Engineer: A methionine on one of the target's helices lies among the antibody's loop residues, with acidic side chains nearby. The target is an anti-sigma factor antagonist from Bacteroidota: MKYELEEQDKYTIITLKQEKVDSSIAPDIKSKLVKMHAEGVGNLVIDLADVKYMDSSGLSALLVGNRLFTEDGGDFILCNISDHVMKLINISQLDKVLSIVQNKEEAVDLVYMNELEREFKKENPDGE

The starting Fv is: VH: QVQLVQSGAEVKKPGSSVKVSCKASGGIFSKFIISWVRQAPGQGLEWMGSIDLLRGETNYAQKFQGRVTITADESTSTAYMELSSLRSEDTAVYYCARLLVIVPYHWGQGTLVTVSS VL: DIQMTQSPSSVSASVGDRVTITCRASQGIRSWLNWYQQKPGKAPKLLIYAASNLLSGVPSRFSGSGSGTDFTLTISSLQPEDFATYYCQQFYSGYTFGQGTKVEIK

Structure prediction before any mutation:
Amino acid sequence: MKYELEEQDKYTIITLKQEKVDSSIAPDIKSKLVKMHAEGVGNLVIDLADVKYMDSSGLSALLVGNRLFTEDGGDFILCNISDHVMKLINISQLDKVLSIVQNKEEAVDLVYMNELEREFKKENPDGE
Amino acid sequence: QVQLVQSGAEVKKPGSSVKVSCKASGGIFSKFIISWVRQAPGQGLEWMGSIDLLRGETNYAQKFQGRVTITADESTSTAYMELSSLRSEDTAVYYCARLLVIVPYHWGQGTLVTVSS
Amino acid sequence: DIQMTQSPSSVSASVGDRVTITCRASQGIRSWLNWYQQKPGKAPKLLIYAASNLLSGVPSRFSGSGSGTDFTLTISSLQPEDFATYYCQQFYSGYTFGQGTKVEIK
Repeated sequence: MKYELEEQDKYTIITLKQEKVDSSIAPDIKSKLVKMHAEGVGNLVIDLADVKYMDSSGLSALLVGNRLFTEDGGDFILCNISDHVMKLINISQLDKVLSIVQNKEEAVDLVYMNELEREFKKENPDGE
Repeated sequence: QVQLVQSGAEVKKPGSSVKVSCKASGGIFSKFIISWVRQAPGQGLEWMGSIDLLRGETNYAQKFQGRVTITADESTSTAYMELSSLRSEDTAVYYCARLLVIVPYHWGQGTLVTVSS
Repeated sequence: DIQMTQSPSSVSASVGDRVTITCRASQGIRSWLNWYQQKPGKAPKLLIYAASNLLSGVPSRFSGSGSGTDFTLTISSLQPEDFATYYCQQFYSGYTFGQGTKVEIK
């Protein structure tokens, strides 16, 4: 499985360098997500800019990652999603489960804003 | 990219109503929070209210409570702001903005509403 | 409502100048304040959120500081594209904007 990593203080970005994310590489993706979580990555951004096709196996691997990171109170954010992959997410009714943004820049802003929202709610428990 | 495209300029008479639309493309509209902000000519910005589509909640600035109604149509990915009992001081550019978490992140191009007799 | 007061109302500056804009809240708002830039005929653009956090893609010459009631936006070396009106906006309780500060070319 081909990928690139950008590691920063508050987040890691993994860019999947795969045109197809199907059963041939889904196990490798799952293993990588588990390893990064075990190594202490708290907030993860998945950049799908190169991904043109995904099937249910690929989506299942992403759901494992989503559970791993969000159950610990961290972020798991998808960005640069193709129309095909977005349709798969919508058909599977996972658009309300997964955190999805347009691009890497918005994903990074979201990581920081989610941390600020948690502070805001502690300081103002009645909401906005 | 999330883009917000607003309806065109309107000229209205005092006492009437205006309904400005804000059509979103990109992103997942059902998760958006859309705020409405206006700016009178040569003046500053004024928040009017917001709609949280995921929670189905609206919030209005006290100044506009009772005159403003913010709605949305998920089938067309369009938010609406309706302002009633128009007065000349309601002449302004009206903006919609999509919040990322708690801050306005994406903005529409603005809609000029002119109220004149 | 929480009142937001900016100063100065306008500033004349040259390219390369350091520009400082202040914003004062009528009550404590902790750090829940945003800064926006607006050019004529355009929508506002978020620069800084929660007092000091620079939005991705905003030039590093912009910085924000402050907490409680007193806040500052600083442009360390003014550029031609920075001539605009700047607004602060609190989001501690509701949303209120300052009246704006116009930065003009000298």

Analyst: That methionine is M113. H: and L: mark the binder's heavy and light chains, target residues have no prefix, and numbering is sequential along each chain. All structures and outcomes here are model predictions, not experimental results.

Engineer: H:Y105 lies against E106, D109 and M113, hydrogen-bonding to D109. Which binds more tightly, the H:Y105->W mutant or the starting reference?

Analyst: The reference, by prediction. The mutant cannot be placed reliably; tryptophan may be too bulky, and it lacks the hydroxyl.

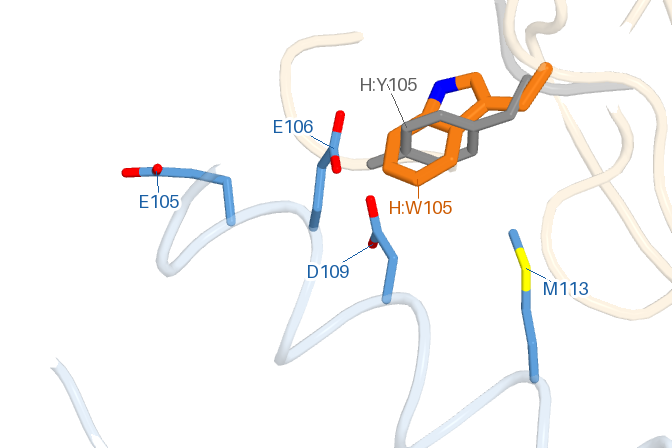
H:Y105->W near E106, D109 and M113, with the old side chain gray, the new one orange and target residues blue. Only one of the repeated predictions is pictured each time, with dashes for its possible hydrogen bonds; a bond that most other predictions lack is treated as absent in the text.

Engineer: L:R30 forms a salt bridge and a backbone hydrogen bond with E123. Would L:R30->G make a stronger or weaker binder?

Analyst: Neither; predicted binding is comparable. Glycine loses those contacts, so this possibly exposed charge pair seems to contribute little. The reference stays.

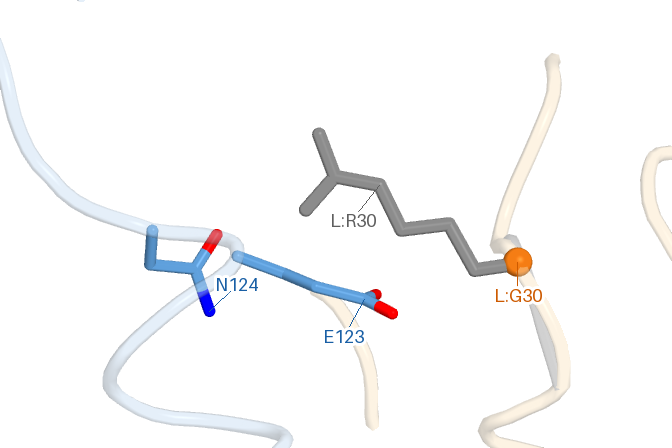
L:R30->G near E123 and N124.

Engineer: H:G27 has no lasting target contact. Does H:G27->Y impair binding?

Analyst: No, it improves predicted binding and becomes the reference. The tyrosine makes no steady contact either, but the H:V2 backbone gains a hydrogen bond to Q102, while H:K31 leaves K96. Replacing glycine may steady the loop.

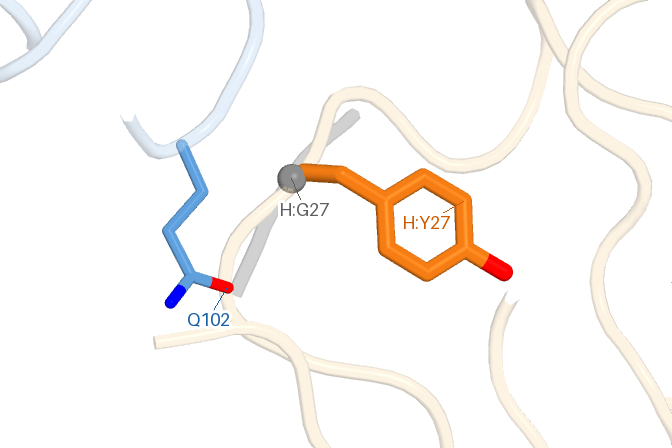
H:G27->Y near Q102.

Engineer: H:V101 touches M113 and E117, and L:Y49 touches M113 and L116. How does H:V101->T with L:Y49->R compare with the reference?

Analyst: It is predicted to bind far more weakly, with no dependable pose. Both changes bring polarity to a hydrophobic patch, a plausible cause, though neither is isolated.

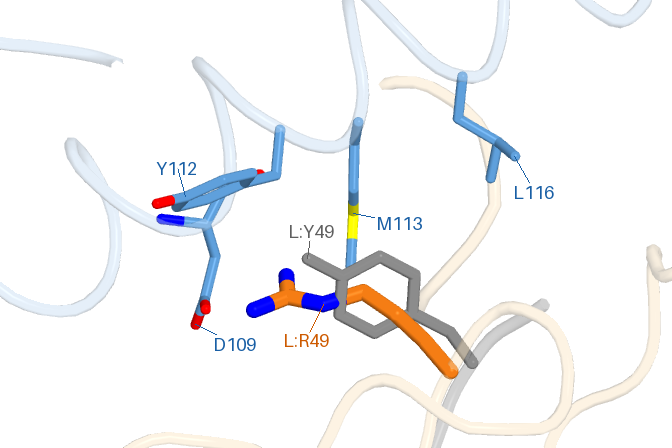
L:Y49->R laid onto the earlier design's pose, near Y112, M113 and L116.

Engineer: H:I28 touches D95; H:L100 contacts E106, D109, L110 and M113; L:S56 touches E105 and hydrogen-bonds to D109. Stronger or weaker with H:I28->L, H:L100->I and L:S56->H?

Analyst: Weaker, in the prediction. H:L28 keeps D95, but H:I100 loses E106 and D109, and L:H56 loses the backbone bond to D109. Branching near the backbone may limit isoleucine's reach, though the blame could be shared.

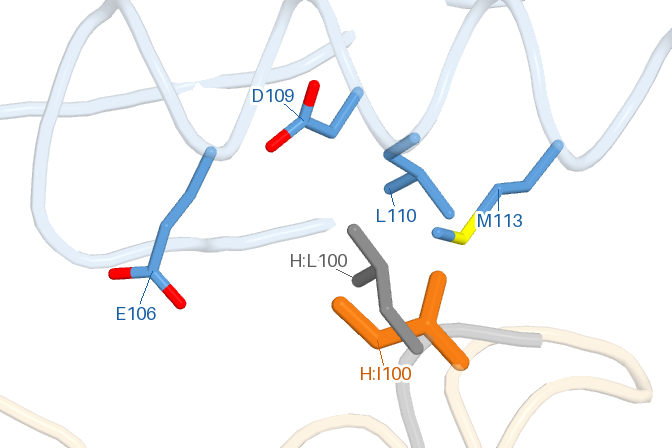
H:L100->I near E106, D109, L110 and M113.

Engineer: H:V101 and H:Y105 both lean on M113. Does H:V101->R with H:Y105->I impair binding?

Analyst: Yes, predicted binding suffers. The arginine gains a salt bridge to E117 and a hydrogen bond to N114, but the isoleucine only grazes M113. Losing the tyrosine's hold on E106 and D109 may outweigh those gains.

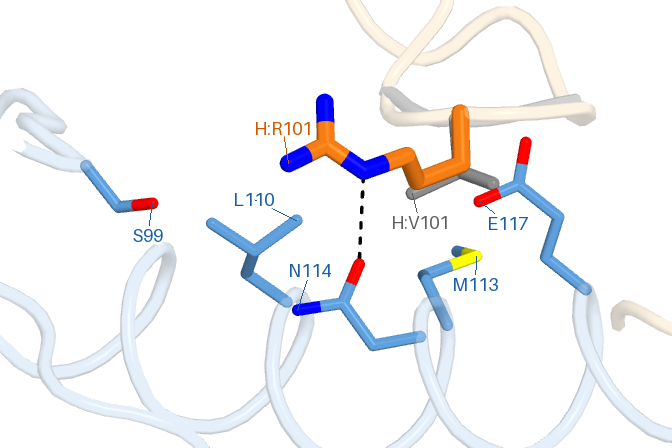
H:V101->R near L110, M113, N114 and E117.

Engineer: L:N53 makes no steady contact. Which binds more tightly, L:N53->R or the reference?

Analyst: Neither; their predictions look equivalent. Arginine brushes Y112 and L:F91 meets L116, apparently too little to matter. The reference stays.

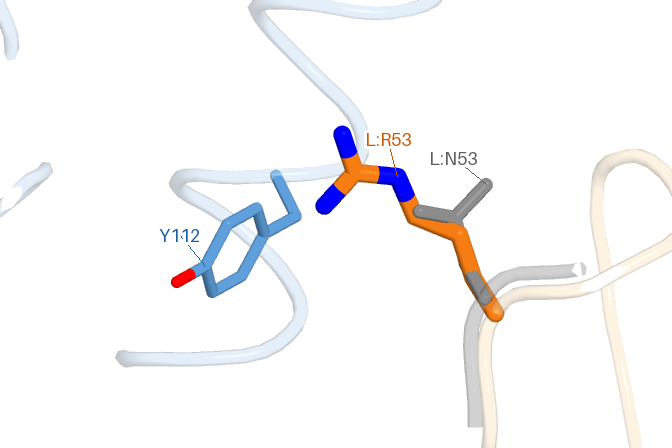
L:N53->R near Y112.

Engineer: L:S31 also lacks a steady contact. Would L:S31->K be stronger or weaker?

Analyst: Stronger, as modelled, and it becomes the reference. Lysine forms a salt bridge with E119, probably because it has both the length and the charge that serine lacks.

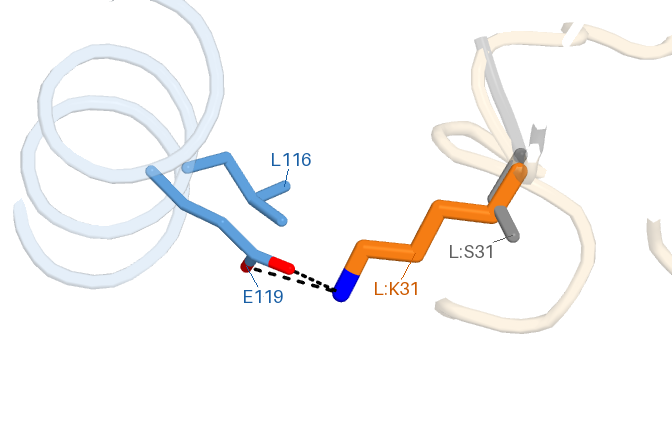
L:S31->K near L116 and E119.

Engineer: H:R98 pairs with E106, and H:V101 rests on M113 and E117. Does H:R98->T with H:V101->H impair binding?

Analyst: Yes, severely, by prediction. Threonine loses the salt bridge, and histidine leaves M113 while hydrogen-bonding to N114 and E117. H:L100 and H:Y105 also shed contacts. New polar bonds apparently cannot make up for these combined losses.

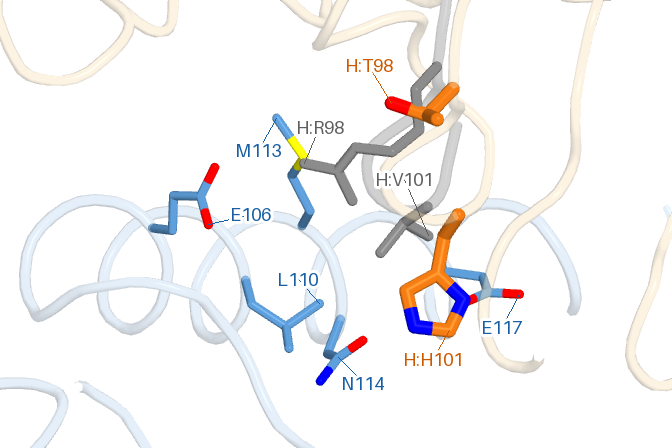
H:R98->T and H:V101->H near E106, M113, N114 and E117.

Engineer: L:W32 covers L116, E119 and F120 and hydrogen-bonds to E123. Which binds more tightly, L:W32->Y or the reference?

Analyst: They are predicted to be level, so tryptophan stays. Tyrosine loses E119 but keeps the rest, suggesting that either aromatic ring can cover this patch.

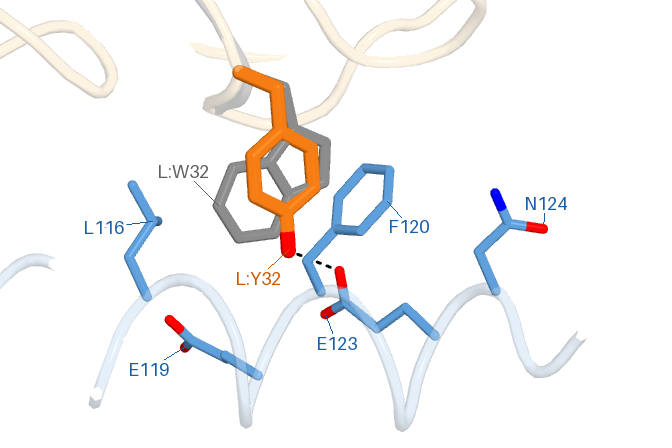
L:W32->Y near L116, E119, F120 and E123.

Engineer: In the current reference, L:N53 grazes L116. Is L:N53->R stronger or weaker here?

Analyst: Neither; computed binding is again comparable, and the change is not kept. Arginine now lies against Y112, but gains no charge partner, which may explain the lack of benefit.

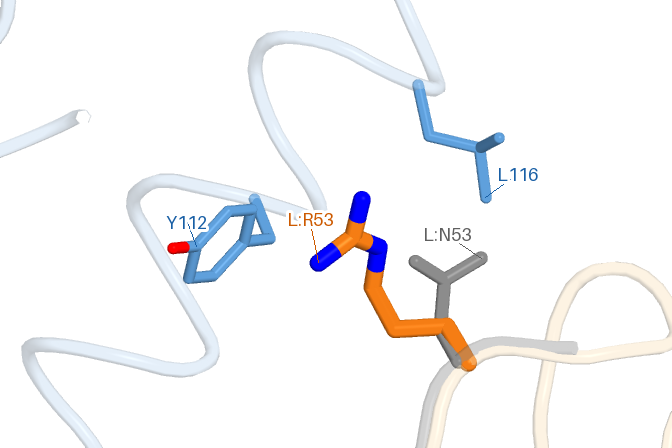
L:N53->R near Y112 and L116.

Engineer: H:G26 has no steady contact, L:N53 grazes L116, and L:Y92 skims F120, N124 and E128. Does combining H:G26->R, L:N53->R and L:Y92->N impair binding?

Analyst: No, predicted binding improves, and all three enter the reference. H:R26 makes no steady contact, L:R53 meets Y112, and L:N92 skims F120 and N124. Elsewhere, H:Y27 reaches I100 and H:I102 settles against L116 and F120. That packing may help, but no single change can be credited.

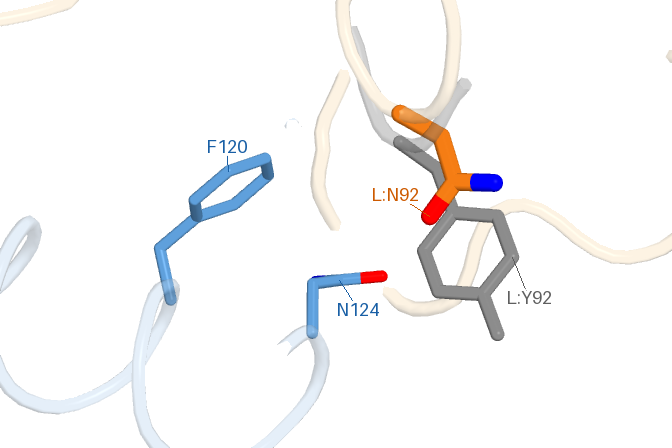
L:Y92->N near F120 and N124.

Engineer: H:R98 pairs with E106, H:L100 spans E106 to M113, and L:K31 pairs with E119. How does H:R98->K with H:L100->V and L:K31->Y compare?

Analyst: The reference is predicted to bind more tightly. H:K98 misses E106 despite its charge, H:V100 keeps only L110 and M113, and L:Y31 trades the salt bridge for a hydrogen bond. Shorter reach and lost charge pairing could both contribute.

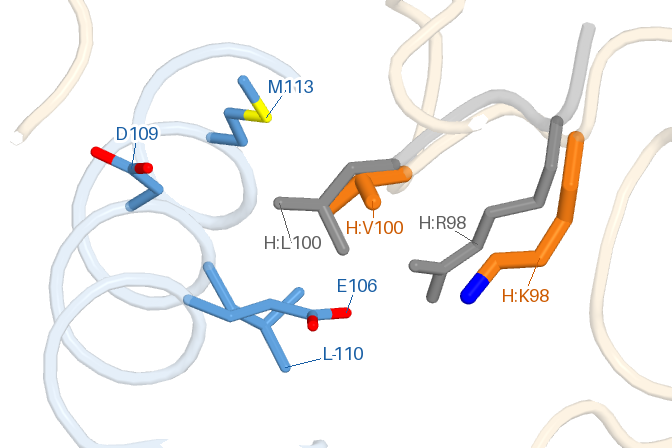
H:L100->V and H:R98->K near E106, D109, L110 and M113.

Engineer: H:Y27 now touches M86, I100 and V101 and hydrogen-bonds to the Q102 backbone. Would H:Y27->W be stronger or weaker?

Analyst: Neither, in the prediction, so tyrosine stays. Tryptophan keeps M86 and swaps the rest for N90. The position seems to accept a large ring without needing particular contacts.

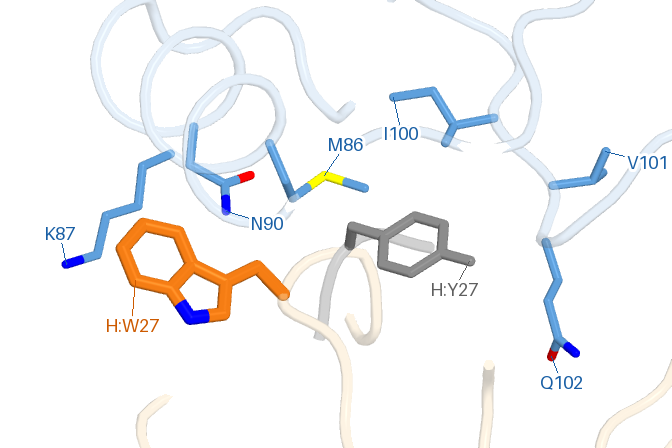
H:Y27->W near M86, N90, I100, V101 and Q102.

Engineer: H:I102 contacts L116, E117 and F120, and L:A50 touches L116. Does H:I102->L with L:A50->R impair binding?

Analyst: No, modelled binding improves, and this becomes the reference. Leucine keeps the same partners, while arginine retains L116 and adds a salt bridge to E119. That bridge is a plausible reason, though leucine's shape may also help.

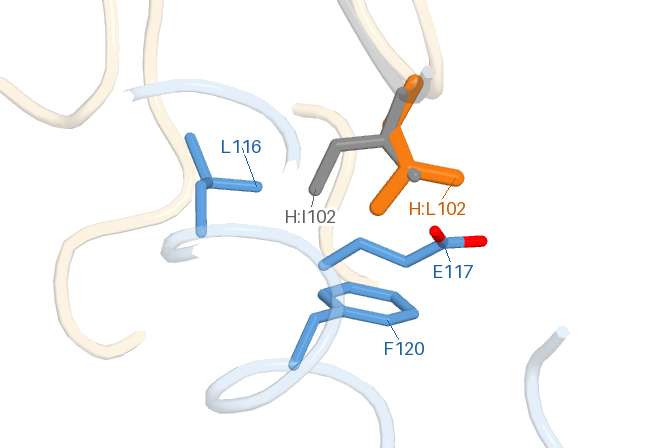
H:I102->L near L116, E117 and F120.

Engineer: H:L100 still contacts E106, D109, L110 and M113. Which binds more tightly, H:L100->M or the reference?

Analyst: The mutant, by prediction, so it is kept. Methionine has the same partners, and its long, flexible chain may fit them better. Contacts also shift elsewhere: H:Q3 replaces H:V2 at Q102, H:F29 meets V101, and H:K31 leaves K96 and L98 to pair with E117.

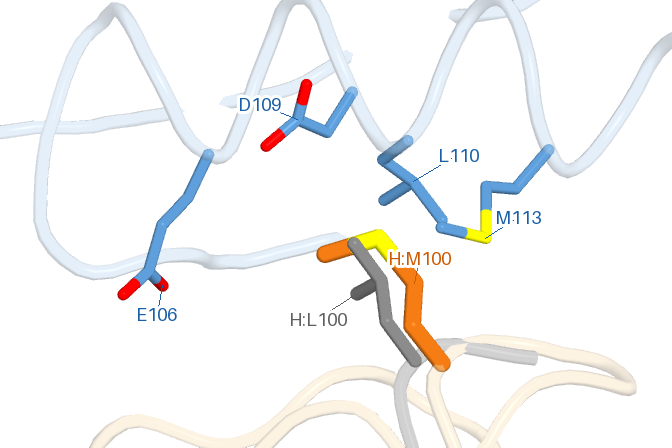
H:L100->M near E106, D109, L110 and M113.

Engineer: Which design is best overall?

Analyst: That one, predicted to bind far better than the start, with a confidently modelled interface. It carries H:G26->R, H:G27->Y, H:L100->M, H:I102->L, L:S31->K, L:A50->R, L:N53->R and L:Y92->N: VH: QVQLVQSGAEVKKPGSSVKVSCKASRYIFSKFIISWVRQAPGQGLEWMGSIDLLRGETNYAQKFQGRVTITADESTSTAYMELSSLRSEDTAVYYCARLMVLVPYHWGQGTLVTVSS VL: DIQMTQSPSSVSASVGDRVTITCRASQGIRKWLNWYQQKPGKAPKLLIYRASRLLSGVPSRFSGSGSGTDFTLTISSLQPEDFATYYCQQFNSGYTFGQGTKVEIK

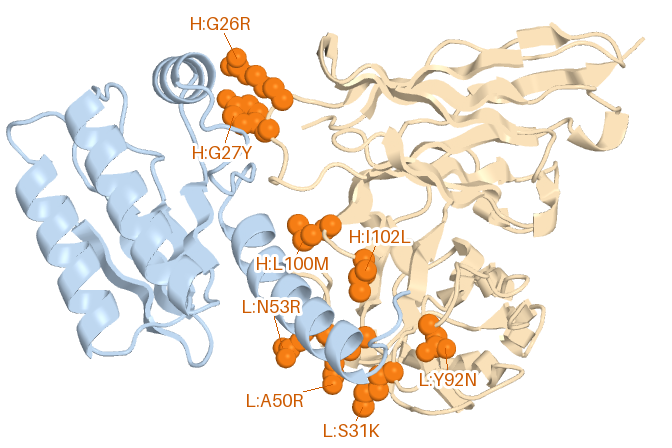
The final complex, with the target pale blue, the binder pale orange and side chains differing from the start as orange spheres.

Engineer: What does this target want from a binder?

Analyst: The predictions favor hydrophobic cover over L110, M113, L116 and F120. That means methionine at H:100, small nonpolar side chains at H:101 and H:103, leucine or isoleucine at H:102, tyrosine at L:49 and an aromatic ring at L:32. H:Y105 and L:S56 supply hydrogen bonds to D109, and a large ring at H:27 is favored over glycine.

They also favor positive charge near E119, from L:K31 or L:R50, although only L:R50 holds that bridge in the final model. Charge does not pay everywhere: L:R30 appears dispensable, and L:R53 alone adds nothing evident.

The predictions argue against tryptophan at H:105. More tentatively, since these changes come in combinations, they disfavor isoleucine at H:105, isoleucine or valine at H:100, polar residues at H:101, arginine at L:49, and replacing H:R98, even though its salt bridge is absent from the final model.